Tuning an antibody Fv against an ArsR/SmtB family regulator

The target is an ArsR/SmtB family metalloregulatory transcription factor from Microbacterium, or possibly one domain of it: MDEVEQEDMVFRALTDPTRRTILLLLGSAGQLSVSEISDHFPTIGRTAISAHLRVLREAGLVIEEKEGRRRLYQLGPNRASFAIEFLRQVYESSFVDEASGSRRGRPTREKQRDAQRFARRSVG

The starting Fv is: VH: QVQLQQSAAELARPGASVKMSCKASGYTFNNDHAHWIKQRPGQGLEWIGYIGITFNIIEYNQKFRDKTTLTADKSSSTAYMQLSSLTSEDSAVYYCARLVPKDRALYYWGQGTLVTVSA VL: QAVVTQESALTTSPGETVTLTCRSSTGAITDDYYVNWVQEKPDHLFTGLIGGTSYRIPGVPARFSGSLIGDKAALTITGAQTEDEAIYFCALATDADMVFGGGTKLTVL

This is the structural model for those sequences.
């Protein structure tokens, strides 16, 4: 599967509110079985919960680990890191403004040196 | 002995809002879900939605999604339902029922809160 | 949206076995879904009987049982008693929704 297809799978997996809630549950609880996950969705059948978990697993967002007779699910590696970075880049000025309050946009030492070089270039 | 105590009857005018409560006594529910059910005179039961008290997982019947707001206070084992923009169609008895998730069972039912909406 | 259908009324006698049914308009009720059975007695006294389709809630008399029969869910009362005269509702969890049936009025004569 090429990288674009993998990224599209992650976005598609995140469109469903039940799947997003499953990720939150696993982030909070660590590991849960299908039945323990299903307990939080008493109006949704077990087959549908299993299908959600399959979509999440195929997108790499959860992993299944066999422990004795139980199948435990947990968060996978952060396969959504590209989405996090994309959103950060799109809203970079908003992140900087909110995060810094009083020190908004204090650049790293390298960025500060680059800005000073640009300013001095006009002086010649 | 476990009991669900619901708040007192409400008399309201059209367009107003009411907020009712459902408090468990006898023990603290762990991971219980509070379900809300409407019953109008001479009619059956209509499921409104539920809130999972521990993780605030909320599901609404689509019919009631714009009408209702579900909240909970874990420390007091109390669930709340607010009805907004009241009309005569909202005149009913509203029940809370506590579902024990691992059993998928509505174990306990409150006594109901009567809401009367009149001009 | 599913419609859940129950018999409107049934009559039985003390000691008899009676079965109440619950049918979904969307197809067979399978063990993938969970069925609740709830009893309503006079003055709006609601009591849970069965959850998870067949799990009898602790404290409920052993004469009550839940099952799947064919395409339907069933509540069976084995050896009905006069105090079992009540309205019985089933509730079916359907695709992020829960739907109550119209209720069955059980008369015990």
């Amino acid at each position: 599967m090429d990288e674009v297809e993998q990224e599209d799978m992650v976005f598609r997996a995140l469109t469903d509110p039940t799947r997003r809630t499953i990720l939150l549950l696993l982030g909070s609880a660590g590991q849960l079985s299908v039945s323990e996950i299903s307990d939080h969705f008493p109006t949704i059948g077990r087959t549908a919960i299993s299908a959600h978990l399959r979509v999440l697993r195929e997108a790499g967002l959860v992993i299944e680990e066999k422990e004795g007779r139980r199948r435990l699910y947990q968060l996978g590696p952060n396969r959504a890191s590209f989405a996090i970075e994309f959103l950060r880049q799109v809203y970079e000025s908003s992140f900087v403004d909110e995060a810094s309050g009083s020190r908004r946009g204090r650049p790293t030492r390298e960025k500060q040196r680059d800005a000073q070089r640009f300013a001095r270039r006009s002086v010649g | 002995q476990v009991q669900l105590q619901q708040s007192a009857a409400e008399l309201a005018r059209p367009g107003a809002s009411v907020k009712m409560s459902c408090k468990a006594s006898g023990y603290t529910f762990n991971n219980d879900h509070a379900h809300w059910i409407k019953q109008r005179p001479g009619q059956g039961l209509e499921w409104i939605g539920y809130i999972g008290i521990t993780f605030n997982i909320i599901e609404y019947n689509q019919k009631f999604r714009d009408k209702t707001t579900l909240t909970a206070d874990k420390s007091s084992s109390t669930a709340y339902m607010q009805l907004s923009s009241l009309t005569s169609e909202d005149s009913a008895v509203y029940y809370c029922a506590r579902l024990v998730p691992k059993d998928r069972a509505l174990y306990y039912w409150g006594q109901g809160t009567l809401v009367t909406v009149s001009a | 949206q599913a419609v859940v259908t129950q018999e409107s009324a049934l009559t039985t006698s003390p000691g008899e076995t009676v079965t109440l049914t619950c049918r979904s308009s969307t197809g067979a009720i399978t063990d993938d879904y969970y069925v609740n059975w709830v009893q309503e007695k006079p003055d709006h006294l609601f009591t849970g009987l069965i959850g998870g389709t067949s799990y009898r809630i602790p404290g409920v008399p052993a004469r009550f049982s839940g099952s799947l029969i064919g395409d339907k869910a069933a509540l069976t009362i084995t050896g009905a008693q006069t105090e079992d005269e009540a309205i019985y509702f089933c509730a079916l969890a359907t695709d992020a929704d829960m739907v109550f049936g119209g209720g069955t009025k059980l008369t015990v004569l």

The site centres on the target's F41–G45 loop, the helical turn from S38 to H40, and a neighbouring helix face bearing T21, L25 and S28. Antibody residues are labelled heavy or light and numbered sequentially along each chain; other residues are the target's. All structures and binding outcomes here are predictions, with no affinity measurements behind them.

1. We begin in CDR-L1 with light Y33L and Y34P. The first tyrosine rests on G45, while the second grazes P42 and R46. Predicted binding is essentially unchanged, so the baseline stays. Light L33 makes no lasting contact and heavy R104 loses its salt bridge to D39, though heavy N31 reaches H40. Neither ring seems essential here.

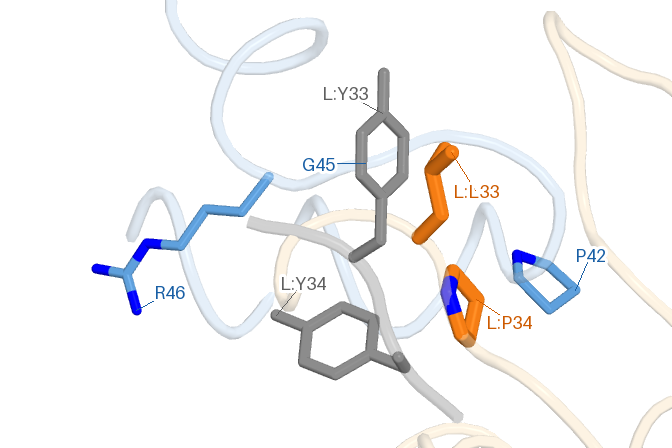
Light Y33L and Y34P near target P42, G45 and R46, with old side chains gray, new ones orange and target residues blue. Only one of the repeated predictions is pictured each time, with dashes for its possible hydrogen bonds; the text follows the consensus of the predictions, so the two can differ.

2. Light D32S is paired with light Y34L. The aspartate packs against G45 and T47 and hydrogen-bonds to R46 and T47; the tyrosine is marginal. The pair is predicted to bind far worse and is dropped. No reliable pose emerges. Since light position 34 tolerated proline, suspicion falls on losing the aspartate's hydrogen bonds.

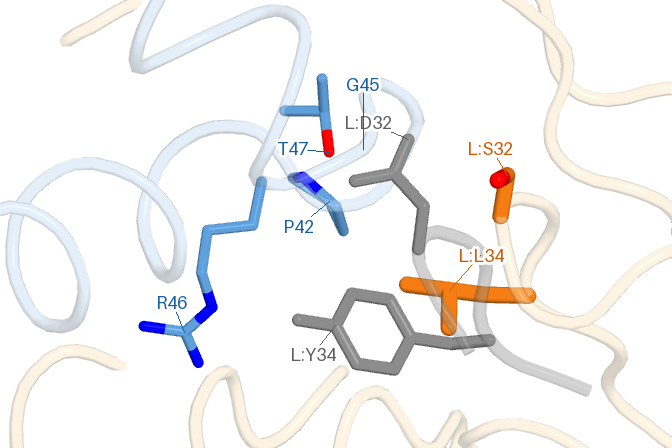
Light D32S and Y34L with target P42, G45, R46 and T47.

3. Heavy P101G replaces a CDR-H3 proline lying against D39. This is a large predicted gain and becomes the baseline. The glycine hardly meets D39, but heavy N31 now bonds to that residue's backbone and packs on H40, while heavy I57 reaches F41. Some contacts go, including the hydrogen bond from heavy Y50 to H40. Removing the rigid ring probably lets the heavy loops seat differently.

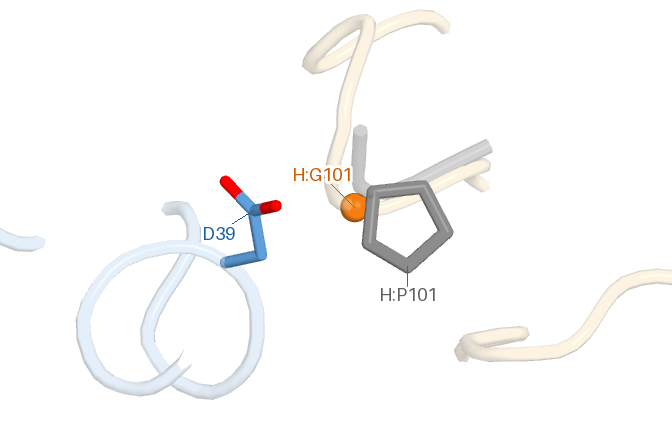
Heavy P101G beside target D39.

4. Next come heavy F55Y and light D97Q. The CDR-H2 phenylalanine covers L25, S28, A29 and H40, and the CDR-L3 aspartate brushes T43. The result is expected to be a stronger binder, and both swaps are kept. Unchanged contacts leave the cause open: a hydroxyl may suit this partly polar patch, or shedding a negative charge may help.

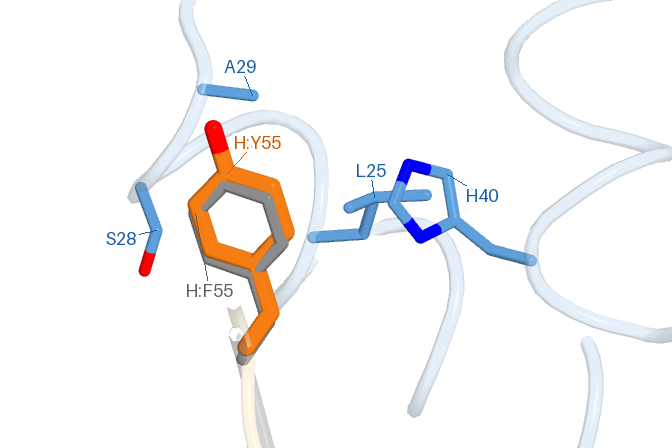
Heavy F55Y with target L25, S28, A29 and H40.

5. Heavy I57G and light A93H alter an isoleucine nestled among T21, L25, H40 and F41, and an alanine against T43. By the model, this variant is much less likely to bind, and we discard it. It has no dependable placement. Glycine would strip a hydrophobic contact and histidine could crowd the target loop; either might suffice.

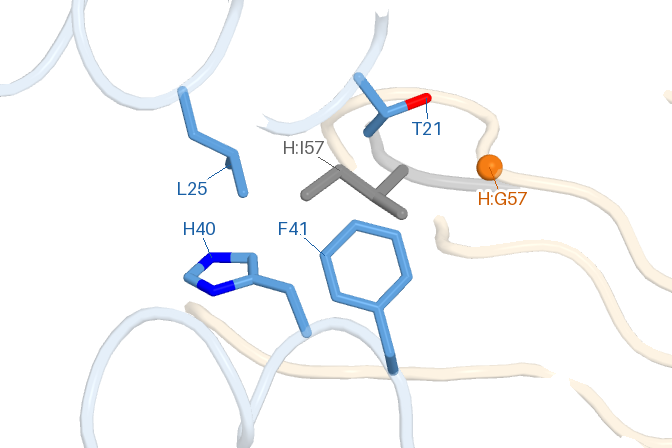
Heavy I57G with target T21, L25, H40 and F41.

6. Heavy E59T accompanies light D95Y. The glutamate skims T43, while the aspartate makes a backbone-to-backbone hydrogen bond with it. A large predicted loss leaves the baseline in place. The pose shifts, that bond disappears, heavy T59 has no steady contact and heavy N31 stops packing on H40. The bulky tyrosine may disturb CDR-L3, though its effect is not isolated.

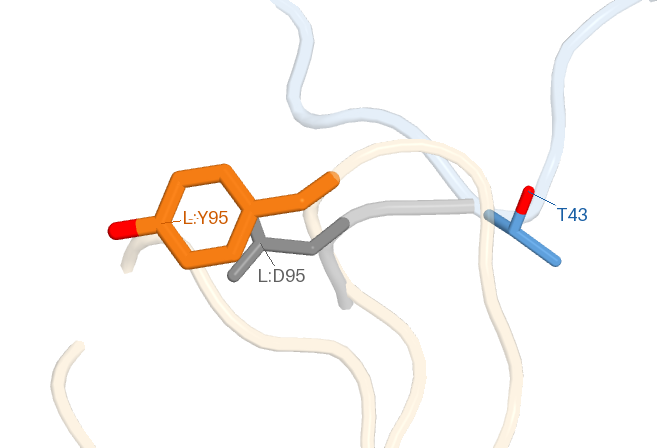
Light D95Y beside target T43.

7. Light A96G and Q97E change an alanine that packs on I44 and bonds to T43 through the backbone, plus a glutamine at the edge of T43. The model sees little difference, and neither is kept. Glycine retains the bond but gives up I44, suggesting that packing is dispensable. Restoring a negative charge at light 97 has no obvious cost in this pairing.

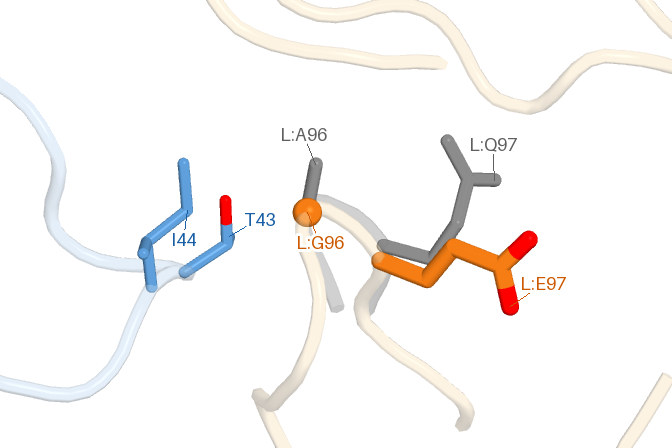
Light A96G and Q97E with target T43 and I44.

8. Heavy Y50S and L99I change residues that both press on P42, with the tyrosine also covering T43. The variant is expected to be a much weaker binder and is set aside. Serine scarcely reaches either residue, whereas isoleucine stays on P42. Heavy H35 and W47 move into contact, but the D39 salt bridge and packing on A29 and G45 are lost. The cradle around P42 is probably reshaped for the worse.

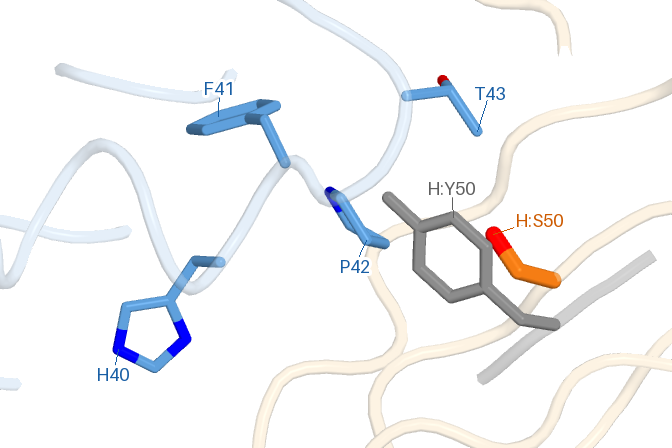
Heavy Y50S with target H40, F41, P42 and T43.

9. Heavy Y50L revisits that tyrosine over P42 and T43, alongside light T94Q at the fringe of T43. Predicted binding holds level, and so does the baseline. Leucine also makes only faint contact, so the ring's packing alone cannot explain step 8. Leucine may preserve hydrophobic bulk that serine cannot, or heavy L99I may have been responsible.

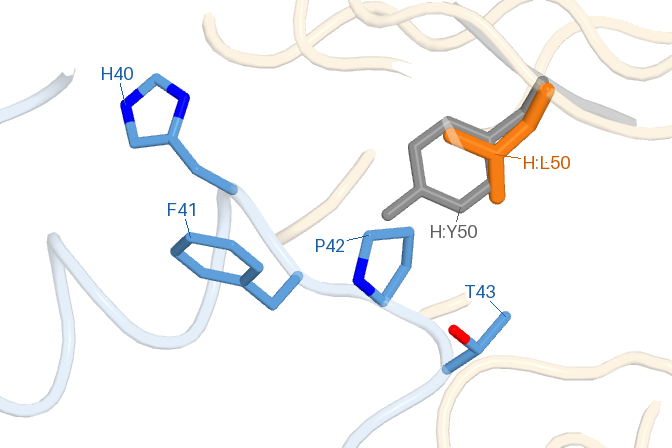
Heavy Y50L with target H40, F41, P42 and T43.

10. Heavy H33K replaces a CDR-H1 histidine lying on P42, and heavy G101A adds a methyl near D39. The combination is predicted to bind far worse and is rejected. No trustworthy pose is found. A flexible, charged lysine is plausibly a poor substitute for a flat ring against proline, though this pair cannot separate the swaps.

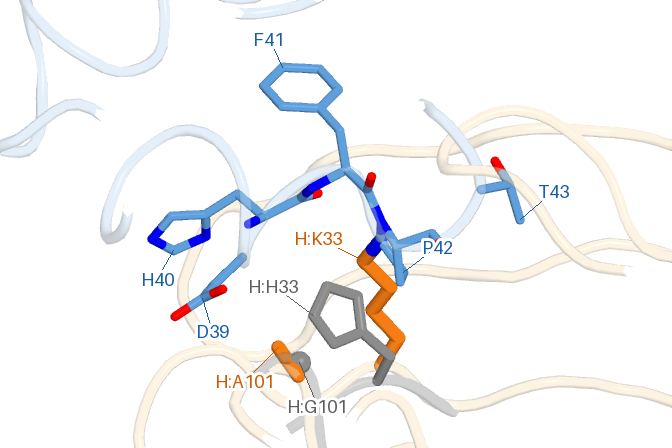
Heavy H33K and G101A laid onto the earlier design's pose, with target D39 through T43.

11. Heavy N31S is combined with heavy G101N. The asparagine being replaced packs on H40 and hydrogen-bonds to it; the glycine just grazes D39. The predicted loss is large, and the baseline stands. Heavy S31 nearly loses H40, while heavy N101 packs on D39 and bonds to its backbone. Those new contacts apparently cannot offset the reduced hold on H40, or the added bulk is itself unwelcome.

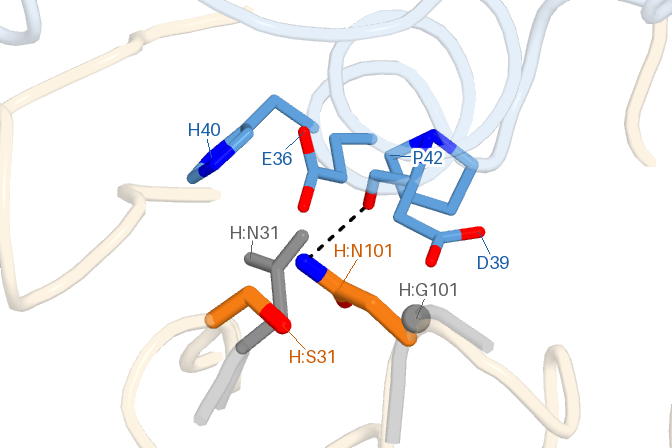
Heavy N31S and G101N with target E36, D39, H40 and P42.

12. Light T94V removes a hydroxyl from a residue in glancing contact with T43. The prediction is effectively a tie, and threonine stays. Valine is equally peripheral. Heavy R104 trades its D39 salt bridge for bonds to the P42 and I44 backbone, and light D95 loses its T43 bond while light A96 gains one. These polar contacts seem exchangeable.

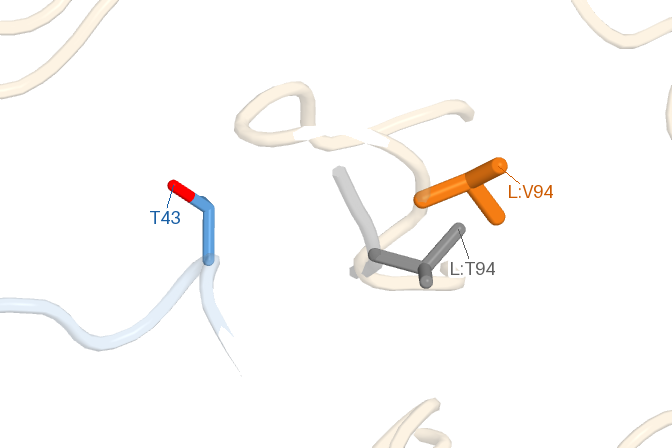
Light T94V beside target T43.

13. Light A96Q lengthens the residue that touches I44 and bonds to the T43 backbone. It is about as likely to bind, by the model, and is not adopted. Glutamine keeps both contacts and adds a hydrogen bond to T18. A bond at the exposed rim may do little more than replace one to water.

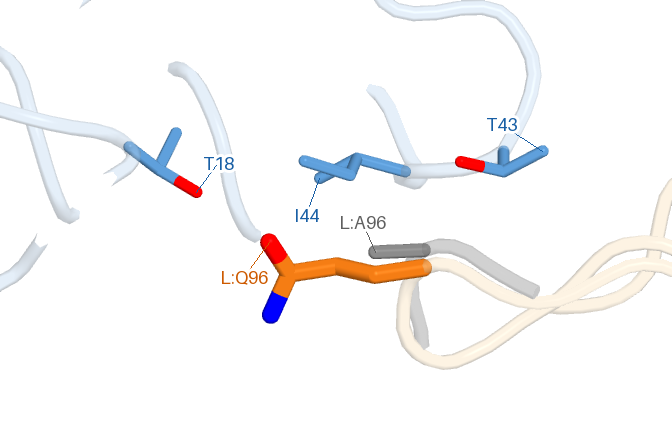
Light A96Q with target T18, T43 and I44.

14. Heavy G101A now appears alone, replacing the glycine that brushes D39. It is neutral in the prediction, so glycine remains. Alanine packs on D39 while heavy N31 gives up its packing on H40. With a methyl tolerated here, heavy H33K becomes the likely cause of the loss in step 10.

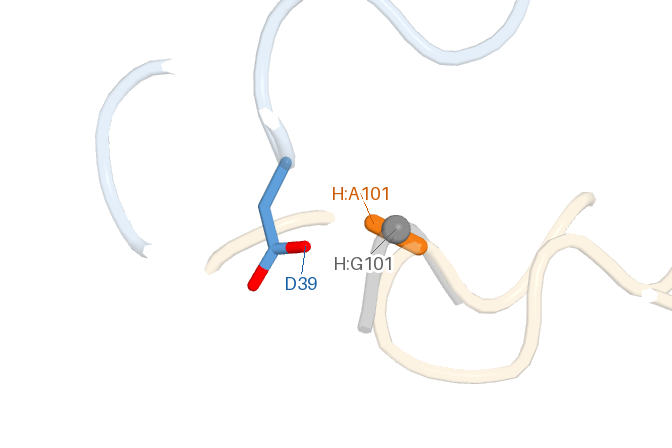
Heavy G101A beside target D39.

15. Heavy L99F enlarges a leucine resting on P42, and light T94D puts a charge at the margin of T43. The pair is predicted to bind worse and is left behind. Phenylalanine still meets P42, now joined by heavy H35, but hydrogen bonds from heavy R104 to S38 and light D95 to T43 disappear. The ring may overfill the cradle, although the new charge could also contribute.

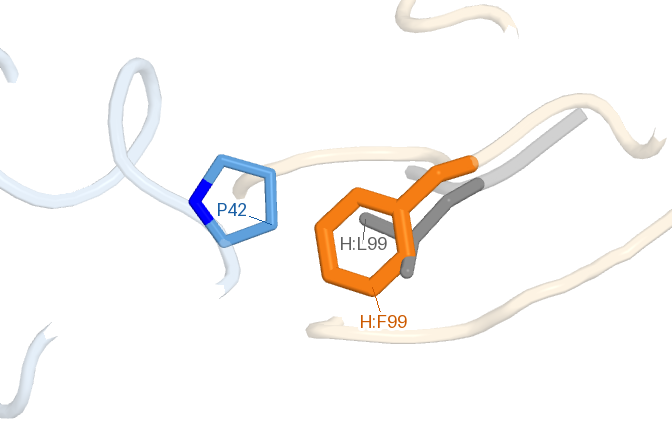
Heavy L99F against target P42.

16. Heavy G101K and K102H change adjacent residues that only skim D39. We get a much weaker expected binder and keep the baseline. Lysine packs on D39 without forming a salt bridge, and histidine stays marginal. Heavy N31 lets go of H40 and heavy Y50 regains its bond there, echoing the starting design. Bulk at heavy 101 may undo the seating gained in step 3.

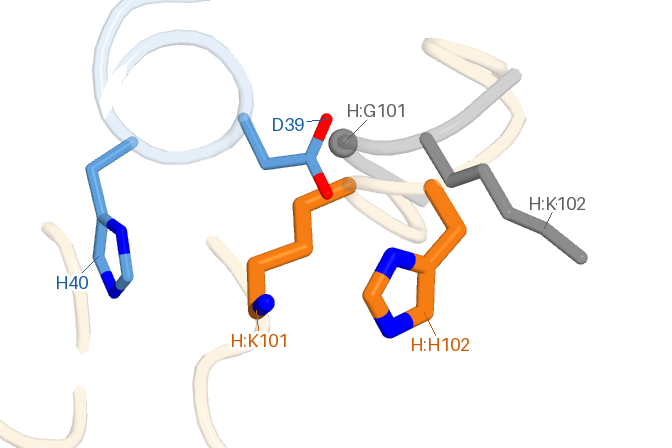
Heavy G101K and K102H with target D39 and H40.

17. Heavy N31T and light A96K replace the asparagine that bonds to and packs on H40, and the alanine against T43 and I44. This is a predicted gain, and both are carried forward. Threonine gives up the hydrogen bond but packs on both D39 and H40, while lysine keeps the alanine's contacts. Closer packing by threonine is a plausible cause, though the lysine may share the credit.

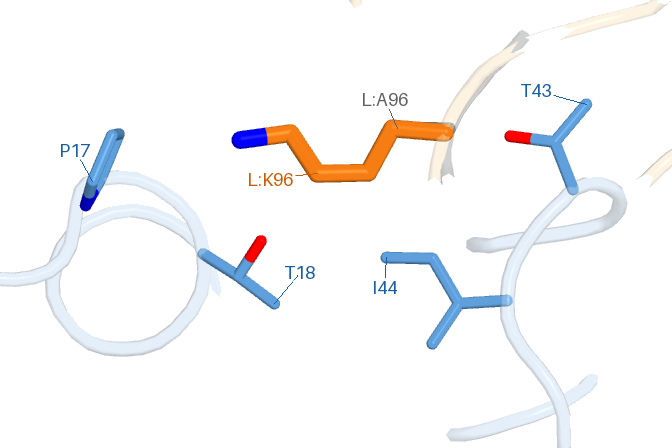
Light A96K with target P17, T18, T43 and I44.

The best design carries heavy N31T, F55Y and P101G with light A96K and D97Q. It has a confidently modelled interface and is predicted to bind far better than the start: VH: QVQLQQSAAELARPGASVKMSCKASGYTFNTDHAHWIKQRPGQGLEWIGYIGITYNIIEYNQKFRDKTTLTADKSSSTAYMQLSSLTSEDSAVYYCARLVGKDRALYYWGQGTLVTVSA VL: QAVVTQESALTTSPGETVTLTCRSSTGAITDDYYVNWVQEKPDHLFTGLIGGTSYRIPGVPARFSGSLIGDKAALTITGAQTEDEAIYFCALATDKQMVFGGGTKLTVL

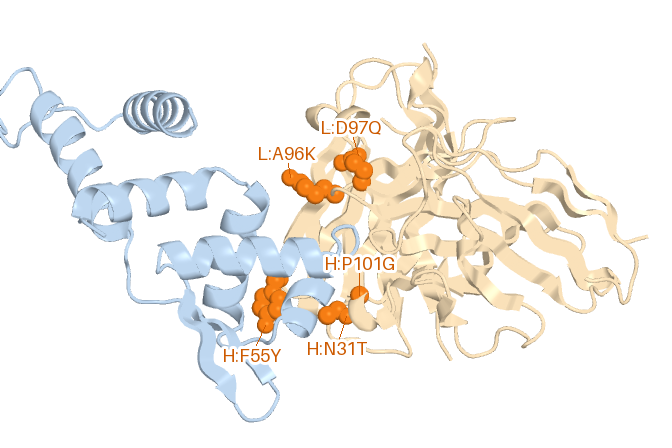
The final complex, target pale blue and binder pale orange, with side chains that differ from the start as orange spheres.

For this target, the predictions favor a close fit around H40, P42 and T43. Heavy H33, Y50 and L99 cradle P42: keep the histidine, a sizeable hydrophobic residue at heavy 50, and leucine at heavy 99. Heavy Y55 and I57 supply an aromatic ring and an aliphatic side chain for the L25 face, while heavy T31 packs on D39 and H40. Heavy R104 offers polar contacts to S38 and D39, though its salt bridge seems expendable. The clearest preference is for a very small residue at heavy 101, glycine or alanine rather than proline.

On the light chain, the model favors retaining the small A93 and the CDR-L3 backbone path along T43, where D95 and K96 make hydrogen bonds. Light 94, 96 and 97 accept varied side chains. Light D32 is worth keeping as a precaution, although it is not among the final contacts. Avoid hollowing out heavy 50 or 57, putting lysine at heavy 33, or adding bulk at heavy 101, light 93 or light 95, bearing in mind that these warnings come from paired swaps.